Target, a bacterial transcriptional regulator of the GntR family: MENFSIDERSGVPIWVQLRNRLVYLIQTGRYQPGDQLPTVHEMAVNLNINYNTVNKVYRSMETSGLIMSKRGRGTFVAENPAFDDEDSLESTIDAMMGDFIRQCEELGMTREEIAGRLQDKISRMG

Starting design, a 63-residue minibinder: SRFSPEERVEVQADMISYYLAKGGSKRAFVNAFRLANMLMDDPDYEGTMDDVVDIFKDYKDNQ

The site centres on a hydrophobic surface of the target, including I93, M96, M97, F100, L118 and I122, bordered by basic R117 and K121 and acidic D84, E86 and E90. Binder helices 1 and 2 cover it, while the end of helix 2, the following loop and helix 3 meet a second patch around target V12, P13 and W15. All structures and outcomes here are a structural model's predictions, plausible but untested by experiment. Each mutant is compared with the template, the best design so far.

Mutant 1 carries A13L, I16F, Y18A and R34Q. A13 and I16 flank target F100, Y18 rests on target M125, and R34 pairs with target D84. By the model, binding is about as likely as before, and the template stays. L13 adds target R117 and L118, F16 trades target L118 for M96, and Q34 loses the salt bridge, so gains and losses may cancel.

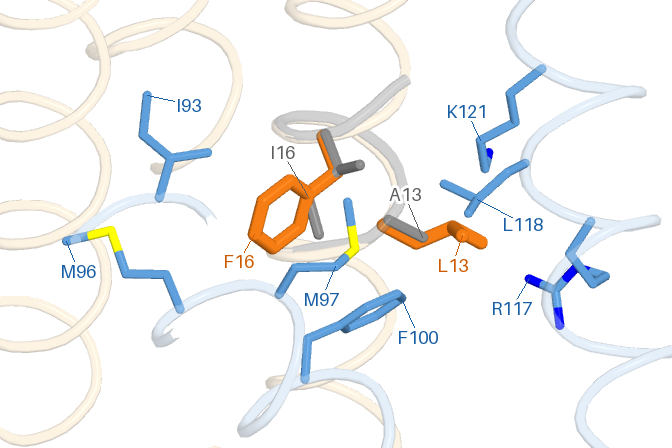
I16F and A13L near target M96, F100 and L118, with old side chains gray, new ones orange and target residues blue. Each close-up shows one of several predicted models, with close polar atoms joined by dashes; some don't hold up in repeat predictions, and the text doesn't count them.

Mutant 2 combines P5V, E6D, L20N and L39Y. P5 and E6 lie by target L107, L20 meets target I122, and L39 meets target P13. The model finds this mutant far less likely to bind and cannot place it reliably. A polar group at 20 or a bulky ring at 39 may spoil hydrophobic packing.

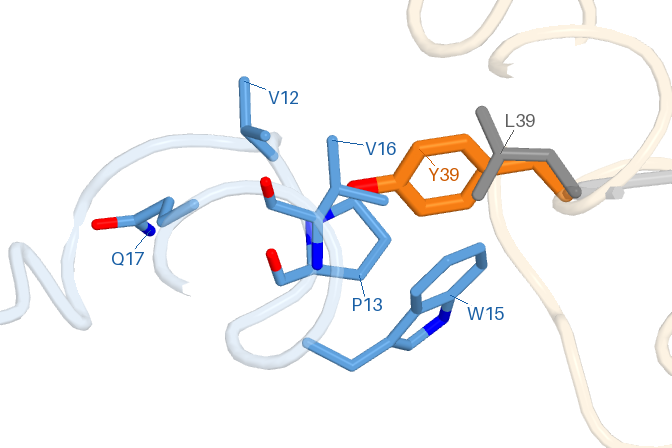
L39Y, overlaid on the template's pose, near target P13, W15 and V16.

Mutant 3 has E10Q, I16E and R27Y. E10 pairs with target R117 and K121, I16 sits among target M97, F100 and L118, and R27 engages target D84 and E86. Predicted binding becomes far less likely. No dependable complex emerges, plausibly because salt bridges are removed while a charge enters a hydrophobic hollow.

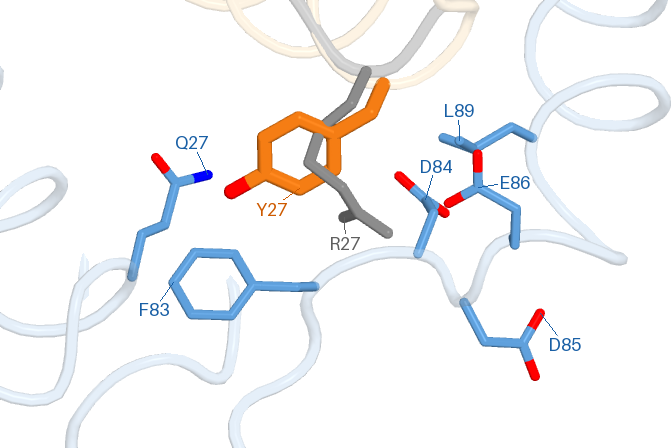
R27Y, overlaid on the template's pose, beside target D84, E86 and L89.

Mutant 4 brings together A13L, Y18E and F33Y. On the target, A13 touches F100 and K121, Y18 touches M125, and F33 touches M96. It is more likely to bind, by the model, and becomes the template. L13 extends to target R117 and L118, while E18 and Y33 keep the old partners. Leucine probably fills the space better, but it was also in the neutral mutant 1, so it cannot take sole credit.

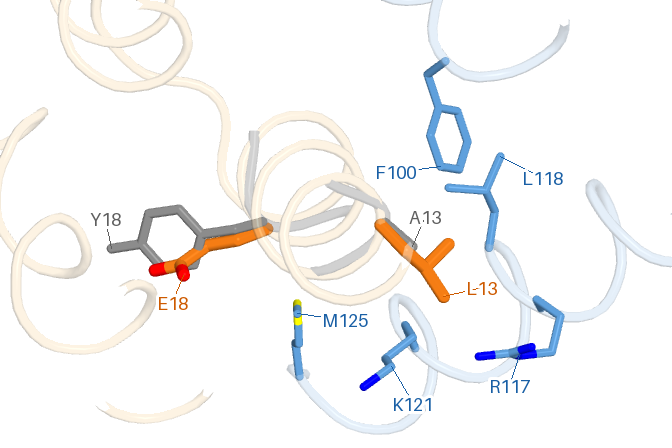
A13L and Y18E with target F100, L118, K121 and M125.

Mutant 5 introduces L13N, L20R and I55Y. L13 lies against target F100 and L118, L20 against target M97 and I122, and I55, in helix 3, against target V12. The modelled chance of binding drops sharply, with no trustworthy pose. Making two leucines polar probably undermines the hydrophobic face of helix 1.

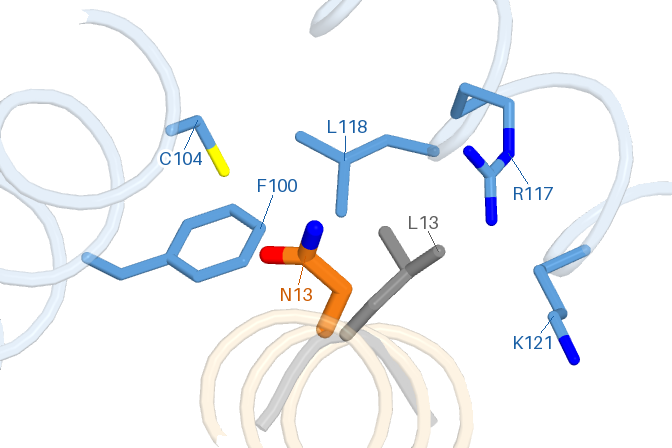
L13N, overlaid on the template's pose, near target F100 and L118.

Mutant 6 carries L13D, R27L and M38F. L13 contacts target F100 and L118, R27 pairs with target E86, and M38 leans on target R19. Binding is far less likely in the model. D13 forms salt bridges to target R117 and K121 but leaves L118, L27 gives up arginine's polar bonds, and F38 turns to target W15. The new ion pairs may not repay the cost of drawing a carboxylate out of water.

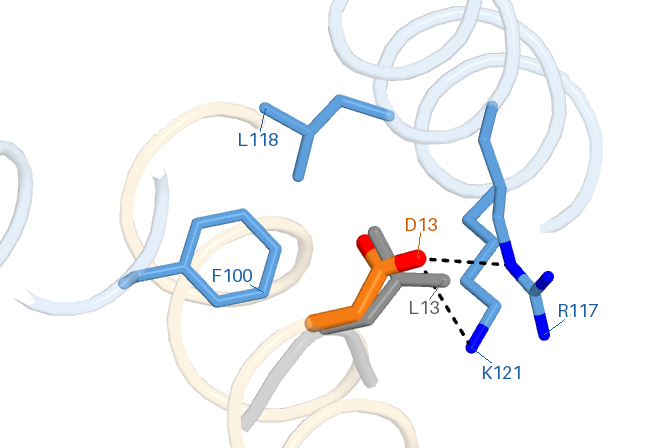
L13D among target F100, R117, L118 and K121.

Mutant 7 has E18G, M38L and Y45D, at residues touching target M125, R19 and P13, respectively. The model rates it less likely to bind. The binder shifts, L38 and D45 find no lasting partner, and binder D42 loses its hydrogen bond to target W15. Glycine may loosen helix 1, or the loop may need its tyrosine as an anchor.

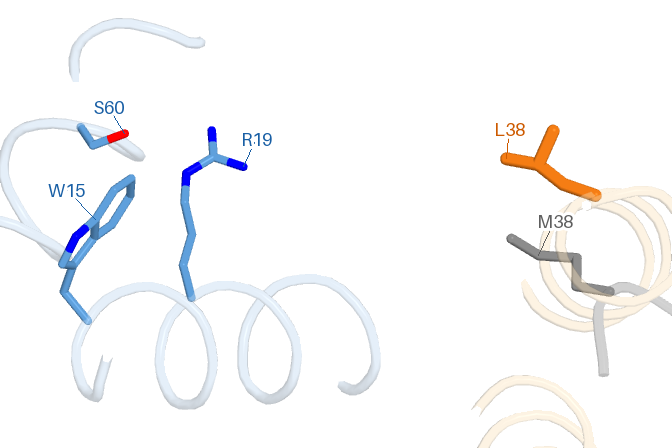
M38L near target W15, R19 and S60.

Mutant 8 combines E6D, D14G, K26I and D44N. On the target, E6 meets L107, D14 pairs with K121, K26 lies along L89, E90 and I93, and D44 grazes K56. It comes out far less likely to bind, by the model. G14 loses the salt bridge, D6 hardly reaches target L107, and I26 leaves target E90. A lost charge pair and a flexible glycine in mid-helix could both contribute.

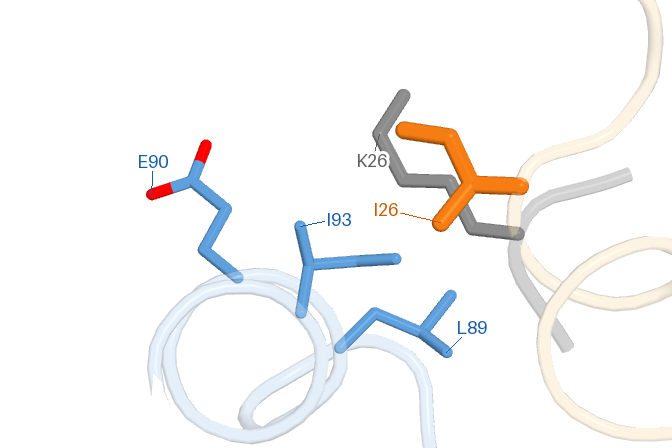
K26I beside target L89, E90 and I93.

Mutant 9 makes the substitutions L13Y, S17G and I55F. L13 adjoins target F100 and L118, S17 meets target K121 and M125, and I55 meets target V12. The predicted likelihood of binding falls. Both rings keep the old partners, and Y13 adds a hydrogen bond to the backbone of target R117, while G17 makes only glancing contact. The contacts explain little, though glycine may destabilize the helix.

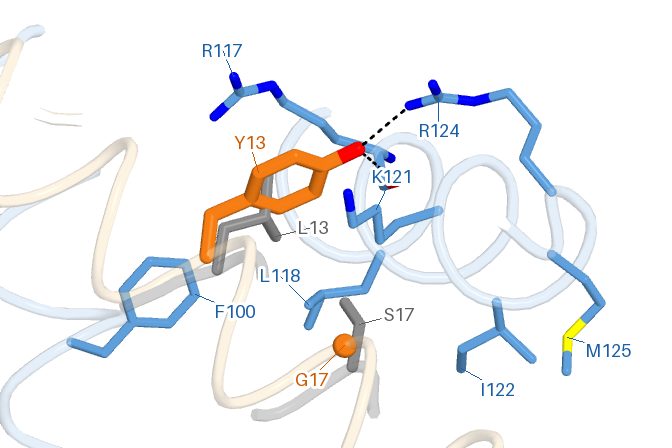
L13Y and S17G near target F100, R117, K121 and M125.

Mutant 10 carries S17A, K57L, D58Y and D61F. S17 rests on target K121 and M125, whereas the other three, in helix 3, have no persistent target partner. The model judges it more likely to bind, and all four substitutions pass into the template. A17 only brushes the target and the other new residues stay clear, but binder L39 gains target P13 and binder Y59 gains target V12. The benefit may be indirect, perhaps through alanine's preference for helices or a resettled helix 3.

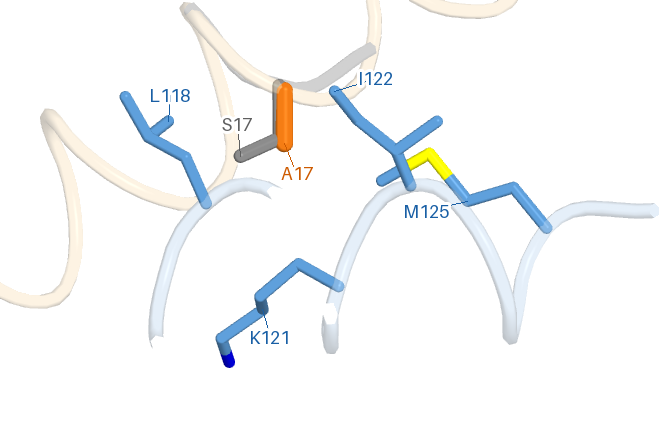
S17A facing target L118, K121, I122 and M125.

Mutant 11 has R8H, E18Y and L39Q. R8 grazes target Q103, E18 touches target M125, and L39 covers target P13 and W15. By the model, it is much less likely to bind. Q39 keeps only target W15, and nearby binder L35 loses target V16. Since Y18 merely restores the starting residue, suspicion falls on the polar residue at 39, though H8 also loses its faint contact.

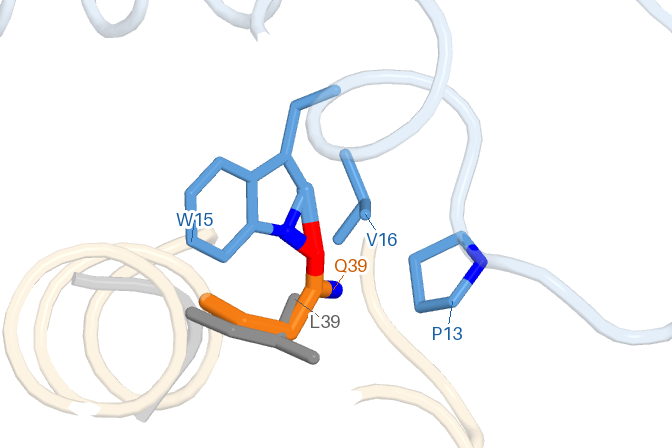
L39Q beside target P13, W15 and V16.

Mutant 12 alters helix 1 with E6V, I16M, A17L and E18I. On the target, E6 meets L107, I16 meets M97, F100 and L118, A17 skims L118 and I122, and E18 meets M125. Modelled binding is less likely. L17 packs more fully, but M16 loses target F100 and L118, and binder E10 loses its bridge to target K121. The larger residue at 17 may prop the helix away.

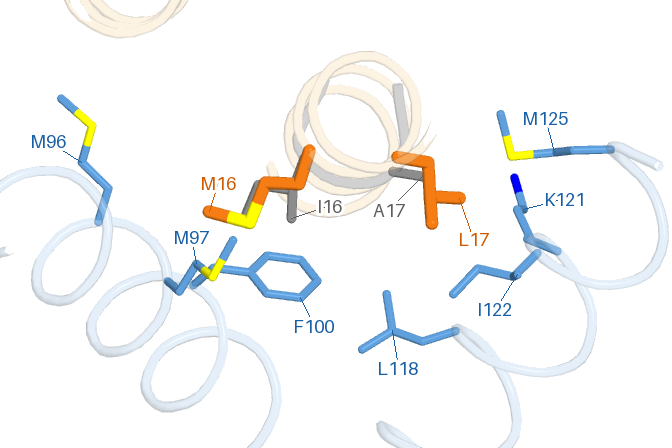
A17L and I16M near target M97, F100, L118 and I122.

Mutant 13 combines Y19F, A21S, I55N and Y59F. Y19 touches target I93, A21 touches target I122 and M125, and I55 and Y59 share target V12. The model makes binding far less likely. F19, S21 and F59 retain their partners, while N55 scarcely reaches target V12. That lost hydrophobic contact is a plausible cause, although the missing hydroxyl at 59 could also matter.

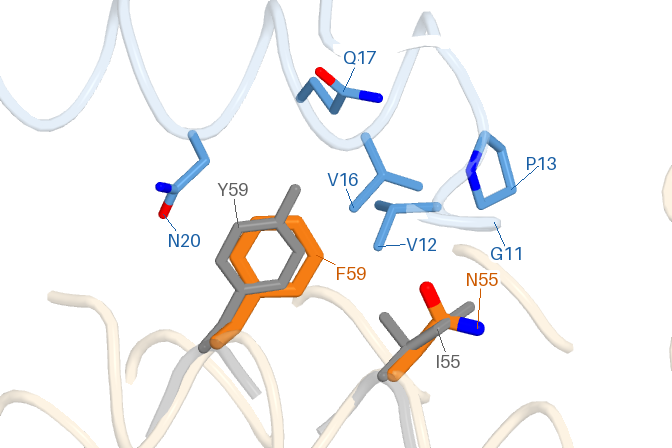
Y59F and I55N near target V12, V16 and N20.

Mutant 14 introduces E6F, V9A, E18I and M38L. E6 and V9 share target L107, E18 meets target M125, and M38 meets target R19. It is about as likely to bind as the template, by the model, and is not kept. A9 has little contact left, F6 and I18 hold the old partners, and L38 adds target W15. These positions seem tolerant of nonpolar changes, unless opposing effects cancel.

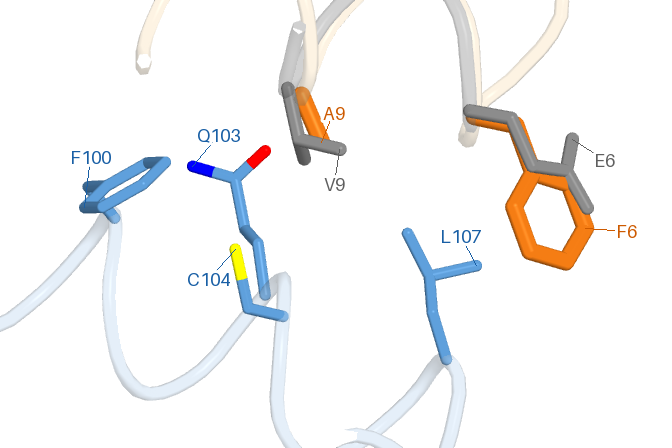
V9A and E6F beside target Q103, C104 and L107.

Mutant 15 carries V9T, V30A, M38E and I55S. On the target, V9 touches Q103, C104 and L107, V30 nestles among L89, T92, I93 and M96, M38 meets R19, and I55 meets V12. Its computed prospects of binding are far poorer. T9 keeps its partners and E38 forms a salt bridge to target R19, but A30 retains only target M96 and S55 leaves target V12. Lost hydrophobic packing probably outweighs the new polar bonds.

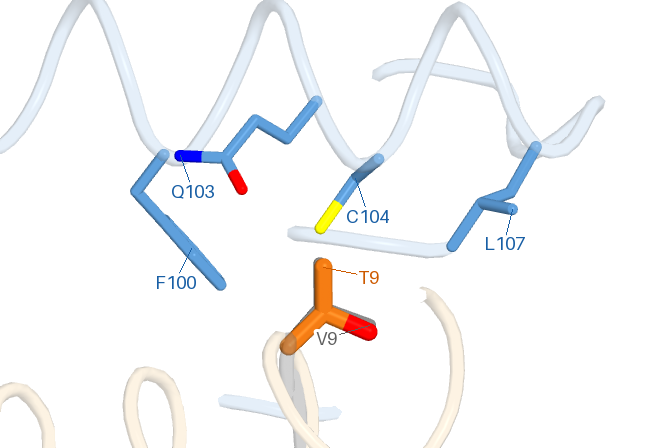
V9T with target F100, Q103, C104 and L107.

Mutant 16 has D14E, L39E and Y59F. D14 pairs with target K121, L39 covers target P13 and W15, and Y59 spans target V12, V16 and N20. Binding, as modelled, is far less likely. E14 preserves the bridge, E39 leaves target P13 and bonds with W15 and K56, and F59 loses target V12 and N20. A charge pair again seems a poor exchange for nonpolar contact.

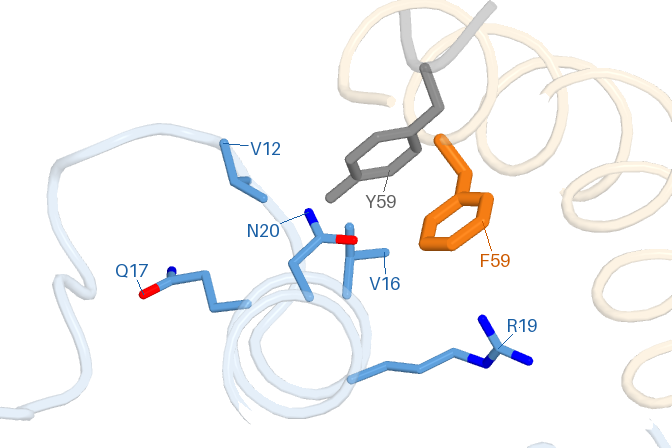
Y59F near target V12, V16, R19 and N20.

Mutant 17 combines E18Q, Y19F and K26R. E18 touches target M125, Y19 touches target I93, and K26 lies along target L89 and I93. The model sees essentially no change in the likelihood of binding, so the template stands. Q18 keeps its partner, R26 pairs with target E90, and F19 eases off target I93. These conservative substitutions probably preserve enough of the original chemistry.

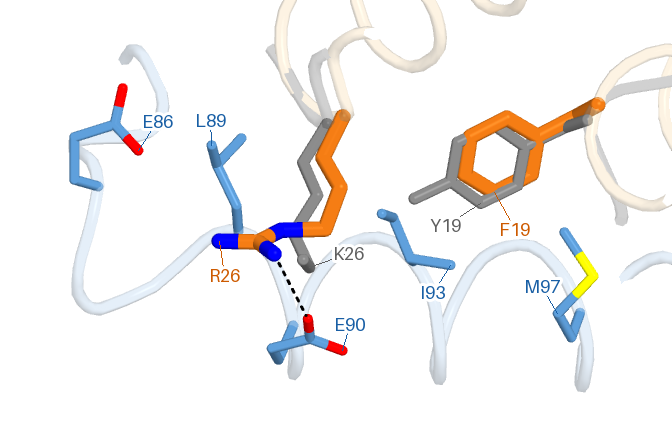
K26R and Y19F beside target L89, E90 and I93.

Mutant 18 carries L13M, L20H, R34N and I55W. On the target, L13 meets F100 and L118, L20 meets M97 and I122, R34 pairs with D84, and I55 meets V12. It is far less likely to bind, by the model. M13 and W55 keep the old partners, but H20 loses most of its packing and N34 loses the salt bridge. Since mutant 1 tolerates losing that bridge, position 20 is the stronger suspect, perhaps along with bulk at 55.

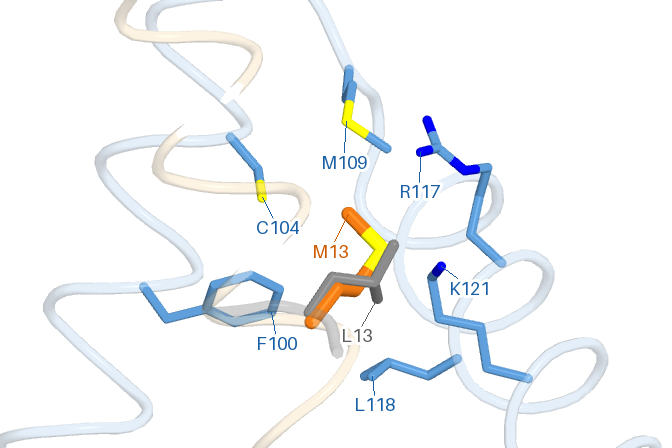
L13M among target F100, R117, L118 and K121.

The best design is mutant 10, which holds A13L, S17A, Y18E, F33Y, K57L, D58Y and D61F and is far more likely to bind than the start, by the model: SRFSPEERVEVQLDMIAEYLAKGGSKRAFVNAYRLANMLMDDPDYEGTMDDVVDIFLYYKFNQ

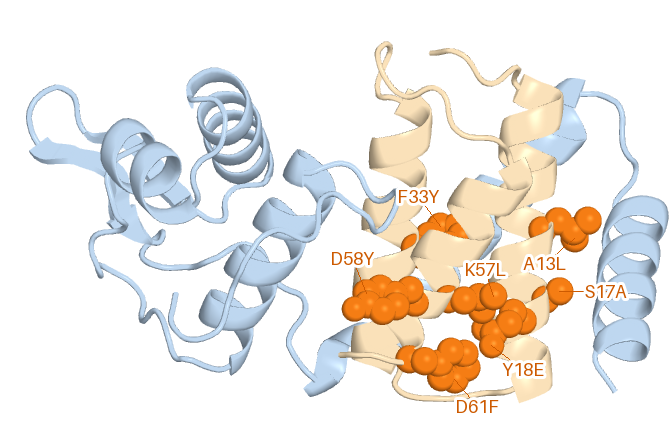
The final complex, with the target pale blue, the binder pale orange and side chains that differ from the start as orange spheres.

The predictions favor a binder that covers both hydrophobic patches with medium-sized aliphatic side chains, although no substitution is tested alone. Binder L13, I16 and L20 lie over target M97, F100, L118 and I122, and binder V30 sits against target I93 and M96. At the second patch, binder L39 covers target P13 and W15, while I55 and Y59 meet target V12. Every mutant that changes position 20, 39 or 55 fares worse, whether the replacement is polar or aromatic.

Around the rim, the favored designs keep complementary charges: binder E10 and D14 toward the target's R117 and K121 edge, and binder R27 toward target E86. Binder position 17 appears to suit alanine, while 18 accepts varied side chains. The predictions argue against glycine in helix 1, against shrinking V30, and against polar or charged residues at the hydrophobic anchors, even when they offer a new salt bridge.